Side-chain requirements of a minibinder against a Rhizobium acetyltransferase

The target was an acetyltransferase (GNAT) family protein from Rhizobium.

Target sequence: MSFGYDIGPLRASQVDRAYAVMQAVMPGLAIERWRGAVGTIFERNRFTVATDRQGYVRGMLLARLCDHPFAGRLFDVPIFIVVSPLHEDGIARELFGLVKQRALDARCVYMRFWTLGTDDWDKIADEAFRDRWDHGLVYRL

Starting binder sequence: MSENVNEEAVEEYEREGKVTPVRDEEGYVTEVVLDPDLSTDEQFDVTKRLAEGVKYNFAVIDLQ

The predicted pose of the binder on its target:
């Protein structure tokens, strides 16, 4: 761990601290909606967080493998946020390297970061919106 | 400007040989092919620059 940050799945004890980070990209997201969205261990395991030595969440990403109607085997990254007083670039580089390696290990053809429609949590879970091909920065791997 | 990407950055990186954009009939970037010789750190730098000024779920924020 390059900067004294622990990287792992979102833990139940971190849900409210992670909400503060989510507000950087979704300021309209209600805390009750967030708590519901990550209420089970399965939902929390979809997130990867960077935690500092004091227990604060300083980075987080949501990533998932999907079979996309246009992209085929896609590694989709609807959330990638680093908000930190120190080492924000280093944390972000480590998380980016992790997500890219996961996409390569899963044999994805594309990796996508979302750039549109992002202040609405409902779109992240919406299969029809996920299947669109017009709201992301798309990398051919 | 495409809603998906920082178009100024795309043009700069294309000129430098670091990316090859693919565009639809309307001219919007639909994918970005990175030079395979870029390191992961270079790919991150390109990604961060391409995402600048675009409305984002990709954000790297210095709290200072």
């Amino acid at each position: 761990m390059s900067f004294g940050y622990d990287i792992g799945p979102l833990r139940a004890s971190q849900v409210d601290r992670a909400y503060a980070v989510m507000q950087a990209v979704m300021p309209g997201l209600a805390i009750e909606r967030w708590r519901g969205a990550v209420g089970t261990i399965f939902e929390r395991n979809r997130f990867t967080v960077a935690t500092d030595r004091q227990g604060y969440v300083r980075g987080m990403l949501l990533a998932r493998l999907c079979d996309h109607p246009f992209a085929g085997r896609l590694f989709d990254v609807p959330i990638f946020i680093v908000v930190s007083p120190l080492h924000e670039d280093g944390i972000a580089r480590e998380l980016f390297g992790l997500v890219k390696q996961r996409a390569l290990d899963a044999r994805c053809v594309y990796m996508r970061f979302w750039t549109l429609g992002t202040d609405d949590w409902d779109k992240i879970a919406d299969e029809a919106f996920r299947d669109r091909w017009d709201h992301g920065l798309v990398y051919r791997l | 400007m495409s809603e998906n990407v920082n178009e100024e950055a795309v043009e700069e990186y294309e000129r430098e040989g670091k990316v090859t954009p693919v565009r639809d009939e309307e001219g919007y970037v639909t994918e970005v092919v990175l030079d395979p010789d870029l390191s992961t750190d270079e790919q991150f730098d390109v990604t961060k620059r391409l995402a600048e000024g675009v409305k984002y779920n990709f954000a790297v924020i210095d709290l200072q």

Nothing was measured experimentally; all structures and effects on binding were computed.

The first edit, p.Phe44Arg, was expected to weaken binding greatly. In the binder's second helix, Phe44 had rested against target Ala92, Arg93 and Phe96. The variant could not be placed reliably, perhaps because arginine lost aromatic packing and brought positive charge near target Arg93. The starting design remained the parent, the best design so far.

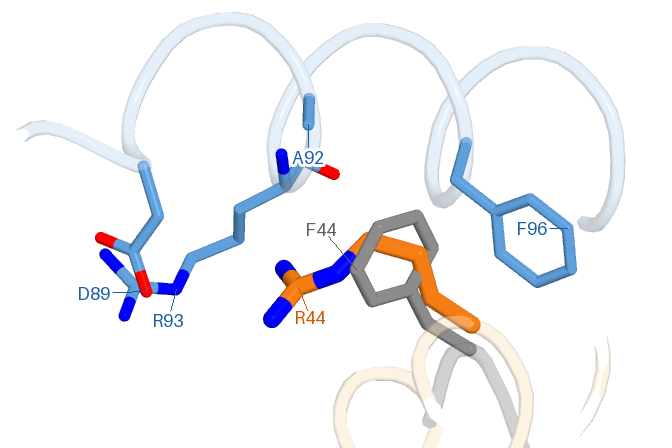
The p.Phe44Arg site, with the old side chain gray, the new one orange, and target Asp89, Ala92, Arg93 and Phe96 blue. These views use one predicted model apiece and draw its polar contacts as dashes; only those that persist from model to model count as bonds in the text.

For predicted binding, p.Lys55Arg was neutral and was not kept. Arginine preserved this loop residue's salt bridge with target Asp119, and an added hydrogen bond to the backbone of target Val25 brought no evident benefit.

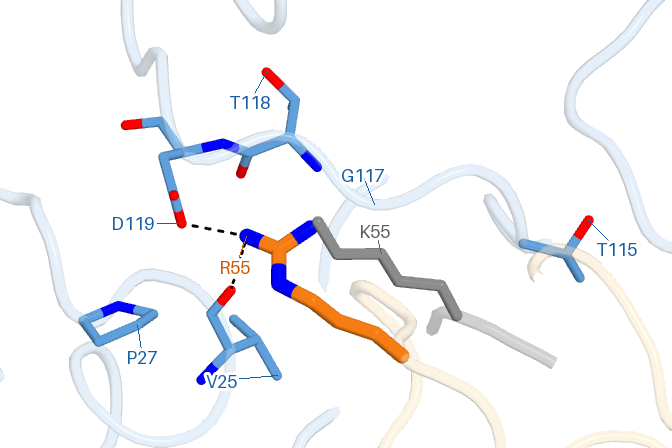
The p.Lys55Arg edit beside target Val25 and Asp119.

When p.Phe44Asp was introduced, modelled binding declined sharply, and the parent stood. Again, no dependable binding mode emerged. Since both charges fared badly, loss of the hydrophobic ring seemed a likelier cause than repulsion alone.

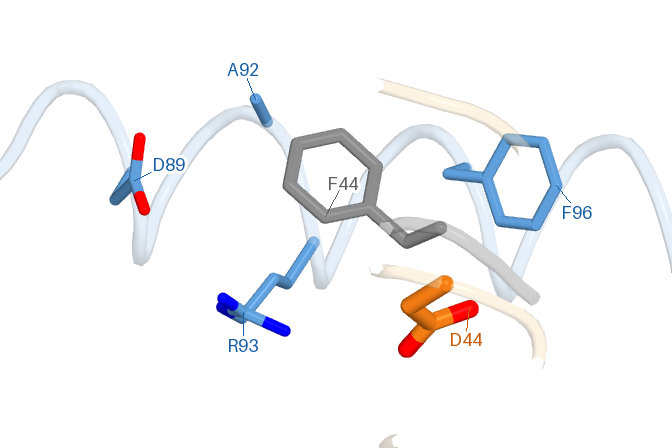
The p.Phe44Asp variant laid onto the parent's pose, near target Ala92, Arg93 and Phe96.

Evaluation of p.Val33His predicted much better binding, and this variant became the parent. In the binder's second strand, valine had contacted target Arg140, whereas histidine lay against target Val138. Binder Val32 gained a backbone hydrogen bond with target Gly136 and contact with target Leu137, although binder Glu31 lost its salt bridge to target Arg140. The benefit may therefore have come from better strand pairing.

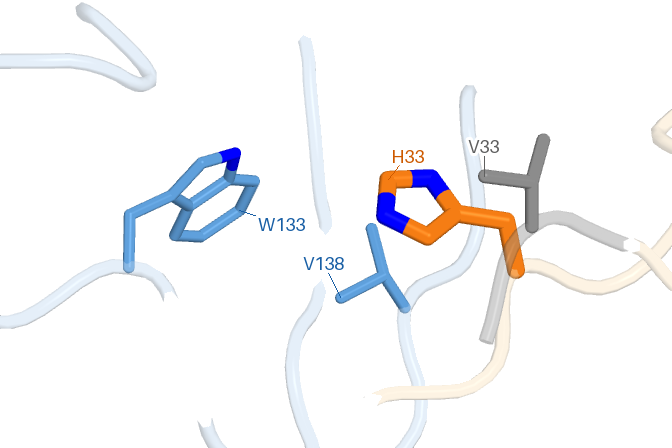
The p.Val33His edit near target Trp133 and Val138, with the old binder laid onto the new pose.

With p.Pro36Tyr, predicted affinity fell steeply, and the edit was discarded. The loop proline had touched target Arg140, while tyrosine found no stable partner. Binder Tyr56 also lost contact with target Thr118 and Asp119. Proline restricts the backbone, so its removal may have disturbed a loop shape that positioned the binder.

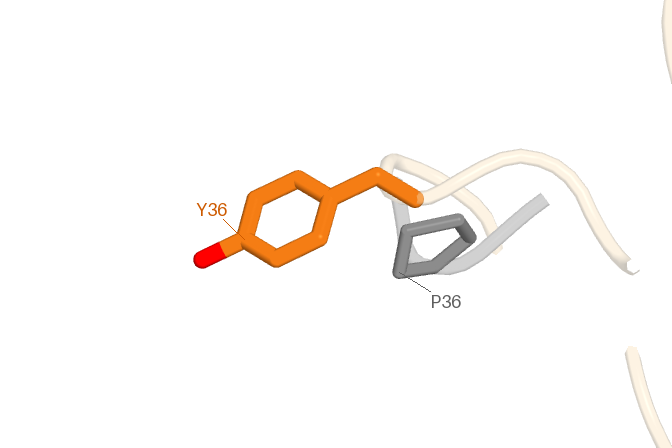
The p.Pro36Tyr edit, with the old binder laid onto the new pose and no target residue close enough to draw.

On a first assessment, p.Glu31Ser seemed neutral for computed binding and was not retained. In the second strand, glutamate had leaned on target Asp134 and Val138. Serine instead met target His135 and hydrogen-bonded to the backbone of target Gly136, apparently an even exchange.

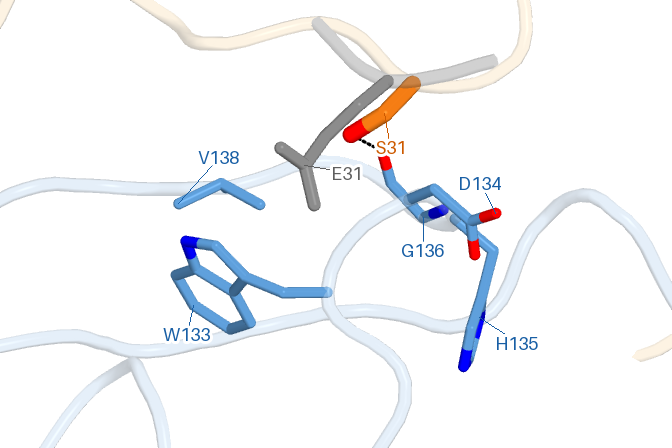
The p.Glu31Ser edit with target Asp134, His135, Gly136 and Val138.

The edit p.Val60Leu was expected to leave binding essentially unchanged, so valine stayed. This third-strand position traded contact with target Ala92 for target Val82, suggesting room for either aliphatic side chain.

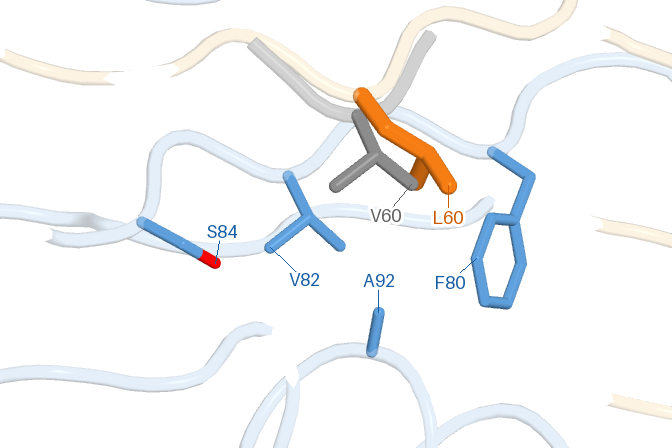
The p.Val60Leu edit near target Val82 and Ala92.

For modelled binding, p.Ile61Leu was neutral and was set aside. Both isomers touched target Val83 and formed backbone hydrogen bonds with target Val82 and Ser84. Such main-chain pairing by the third strand probably depended little on side-chain branching.

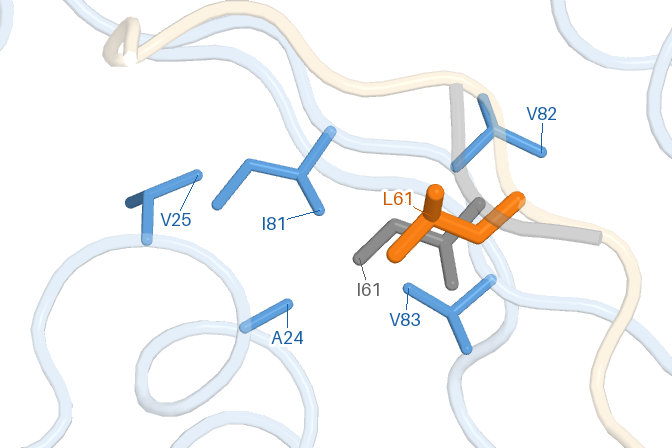
The p.Ile61Leu edit alongside target Ile81, Val82 and Val83.

When p.Phe44Ile was introduced, predicted binding declined severely, and phenylalanine was kept. Its ring had contacted target Asp89, Ala92, Arg93 and Phe96, whereas the variant's placement was uncertain. Together with the charged replacements, this implied that hydrophobicity alone was insufficient and that the ring's size or flat shape mattered.

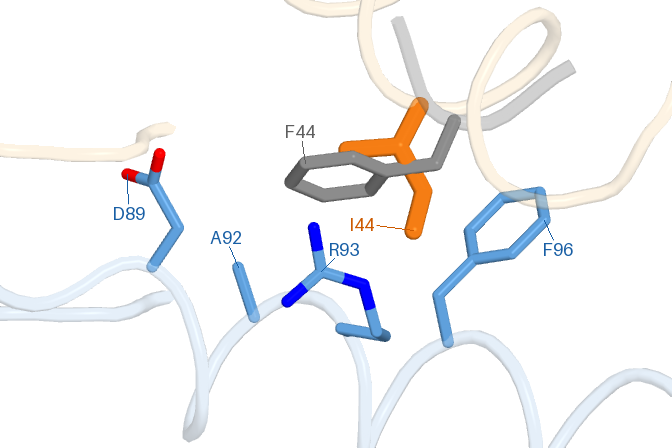
The p.Phe44Ile edit with target Asp89, Ala92, Arg93 and Phe96.

Evaluation of p.Tyr56Thr pointed to better predicted binding, and the edit joined p.Val33His in the parent. The loop tyrosine had lain across target Gly117, Thr118 and Asp119, while threonine met target Thr115. Binder Lys55 gained a backbone hydrogen bond with target Gly117, so the smaller residue may have let the two loops approach more closely.

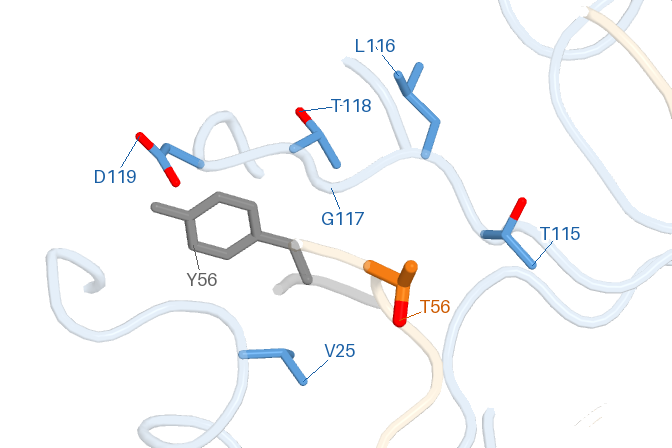
The p.Tyr56Thr edit beside target Thr115, Gly117, Thr118 and Asp119.

With p.Lys55Arg, now made next to binder Thr56, computed affinity stayed about where it was, and lysine remained. Either residue made the same backbone hydrogen bond with target Gly117, an interaction that did not involve the side chain.

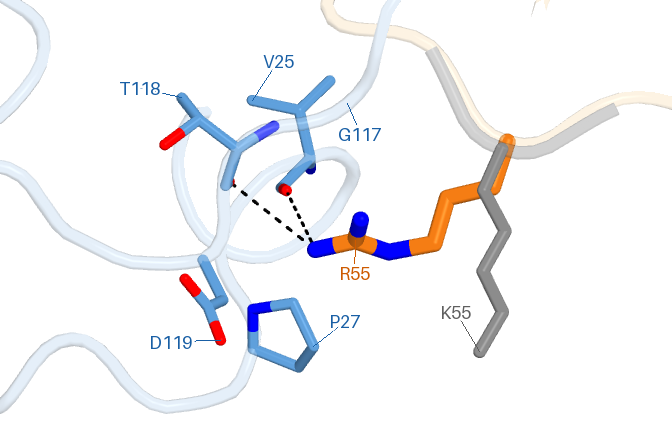
The p.Lys55Arg edit near target Gly117, Thr118 and Asp119.

At first assessment, p.His33Tyr appeared neutral for predicted binding and was not carried forward. Tyrosine maintained the strand's contact with target Val138 and added a hydrogen bond to target Trp133. Both rings seemed to suit this position better than the original valine had.

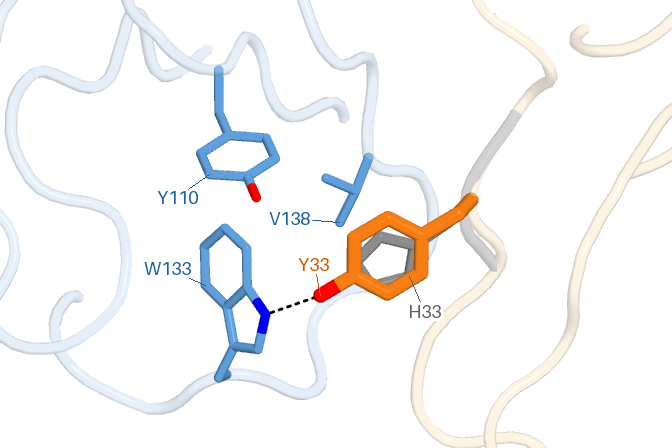
The p.His33Tyr edit with target Tyr110, Trp133 and Val138.

The edit p.Glu3Leu was expected to strengthen binding and entered the parent. In the binder's N-terminal loop, glutamate had made no lasting target contact, but leucine settled against target Thr115, His135 and Gly136. Binder Met1 reached target Phe129, and binder Asn4 paired its backbone with target Thr115, while the bond between binder Lys55 and target Gly117 was lost. A nonpolar side chain, easier to bury than a carboxylate, plausibly anchored the terminus.

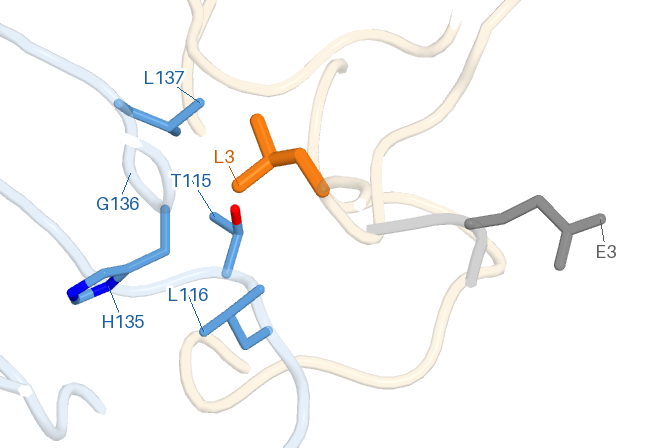
The p.Glu3Leu edit near target Thr115, His135 and Gly136, with the old binder laid onto the new pose.

For computed binding, p.Asp62Ser was neutral and was not adopted. Serine kept this third-strand position against target Glu88 while removing a close pairing of negative charges. That repulsion had presumably cost little, perhaps because water screened it.

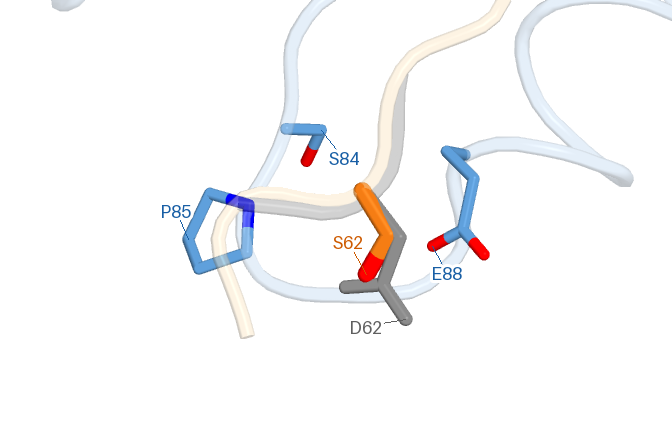
The p.Asp62Ser edit beside target Ser84, Pro85 and Glu88.

When p.Asn57Met was introduced, modelled binding held steady, leaving the parent unchanged. This loop residue kept its backbone pairing with target Phe80 but lost a hydrogen bond to the backbone of target Pro78. Methionine contacted target Met26, Ile79, Leu116, Asp120 and Ile124, and its backbone bonded to target Leu116. Contacts lost by binder Met1 and Leu3 may have offset these gains.

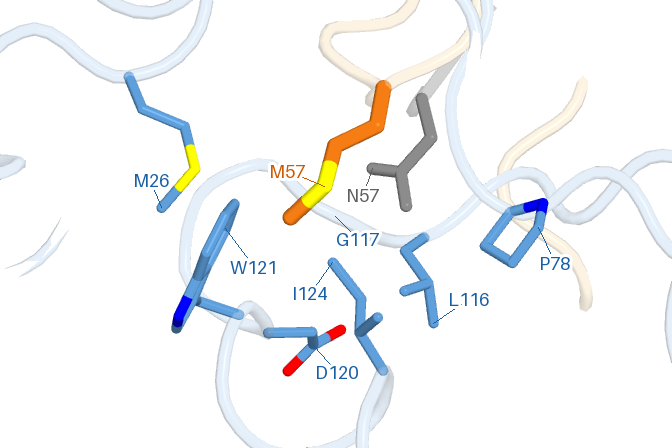
The p.Asn57Met edit among target Met26, Pro78, Leu116, Asp120 and Ile124.

Evaluation of p.Val32Phe predicted poorer binding, and the edit was rejected. Like valine, phenylalanine touched target Leu137 and held the second strand's backbone bonds to target Gly136 and Val138. Binder Leu3 lost contact with target Thr115, while binder Asn57 gained a backbone bond to target Trp114. Crowding by the ring was possible, but the contacts offered no clear explanation.

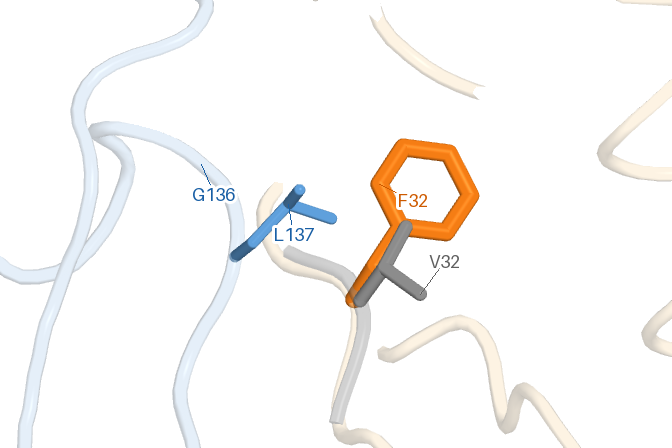
The p.Val32Phe edit next to target Gly136 and Leu137.

The best design overall carried p.Glu3Leu + p.Val33His + p.Tyr56Thr. It was predicted to bind far better than the start, through a confidently modelled interface.

Final binder sequence: MSLNVNEEAVEEYEREGKVTPVRDEEGYVTEVHLDPDLSTDEQFDVTKRLAEGVKTNFAVIDLQ

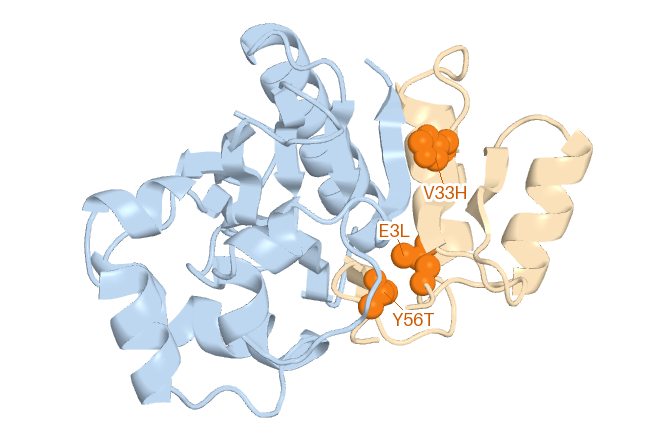
The final complex, with the target pale blue, the binder pale orange and side chains that differ from the start as orange spheres.

Taken together, the predictions favored a binder that paired its backbone with two target segments, Gly136 to Val138 through binder Val32 and Leu34, and Phe80 to Ser84 through binder Asn57, Ala59, Ile61 and Leu63. They also favored the aromatic binder Phe44 against target Ala92, Arg93 and Phe96. Nearby, binder Asp41 and Asp45 formed salt bridges with target Arg93, as did binder Lys48 with target Asp89, although these were never varied.

Elsewhere on the binder, the predictions preferred a hydrophobic leucine at position 3, a compact valine at 32, a histidine or tyrosine ring at 33, proline at 36 and a small threonine at 56. Positions 31, 55, 57, 60, 61 and 62 tolerated the replacements tried without clear gain. For predicted binding, the changes to avoid were arginine, aspartate or isoleucine at 44, tyrosine at 36 and, less severely, phenylalanine at 32.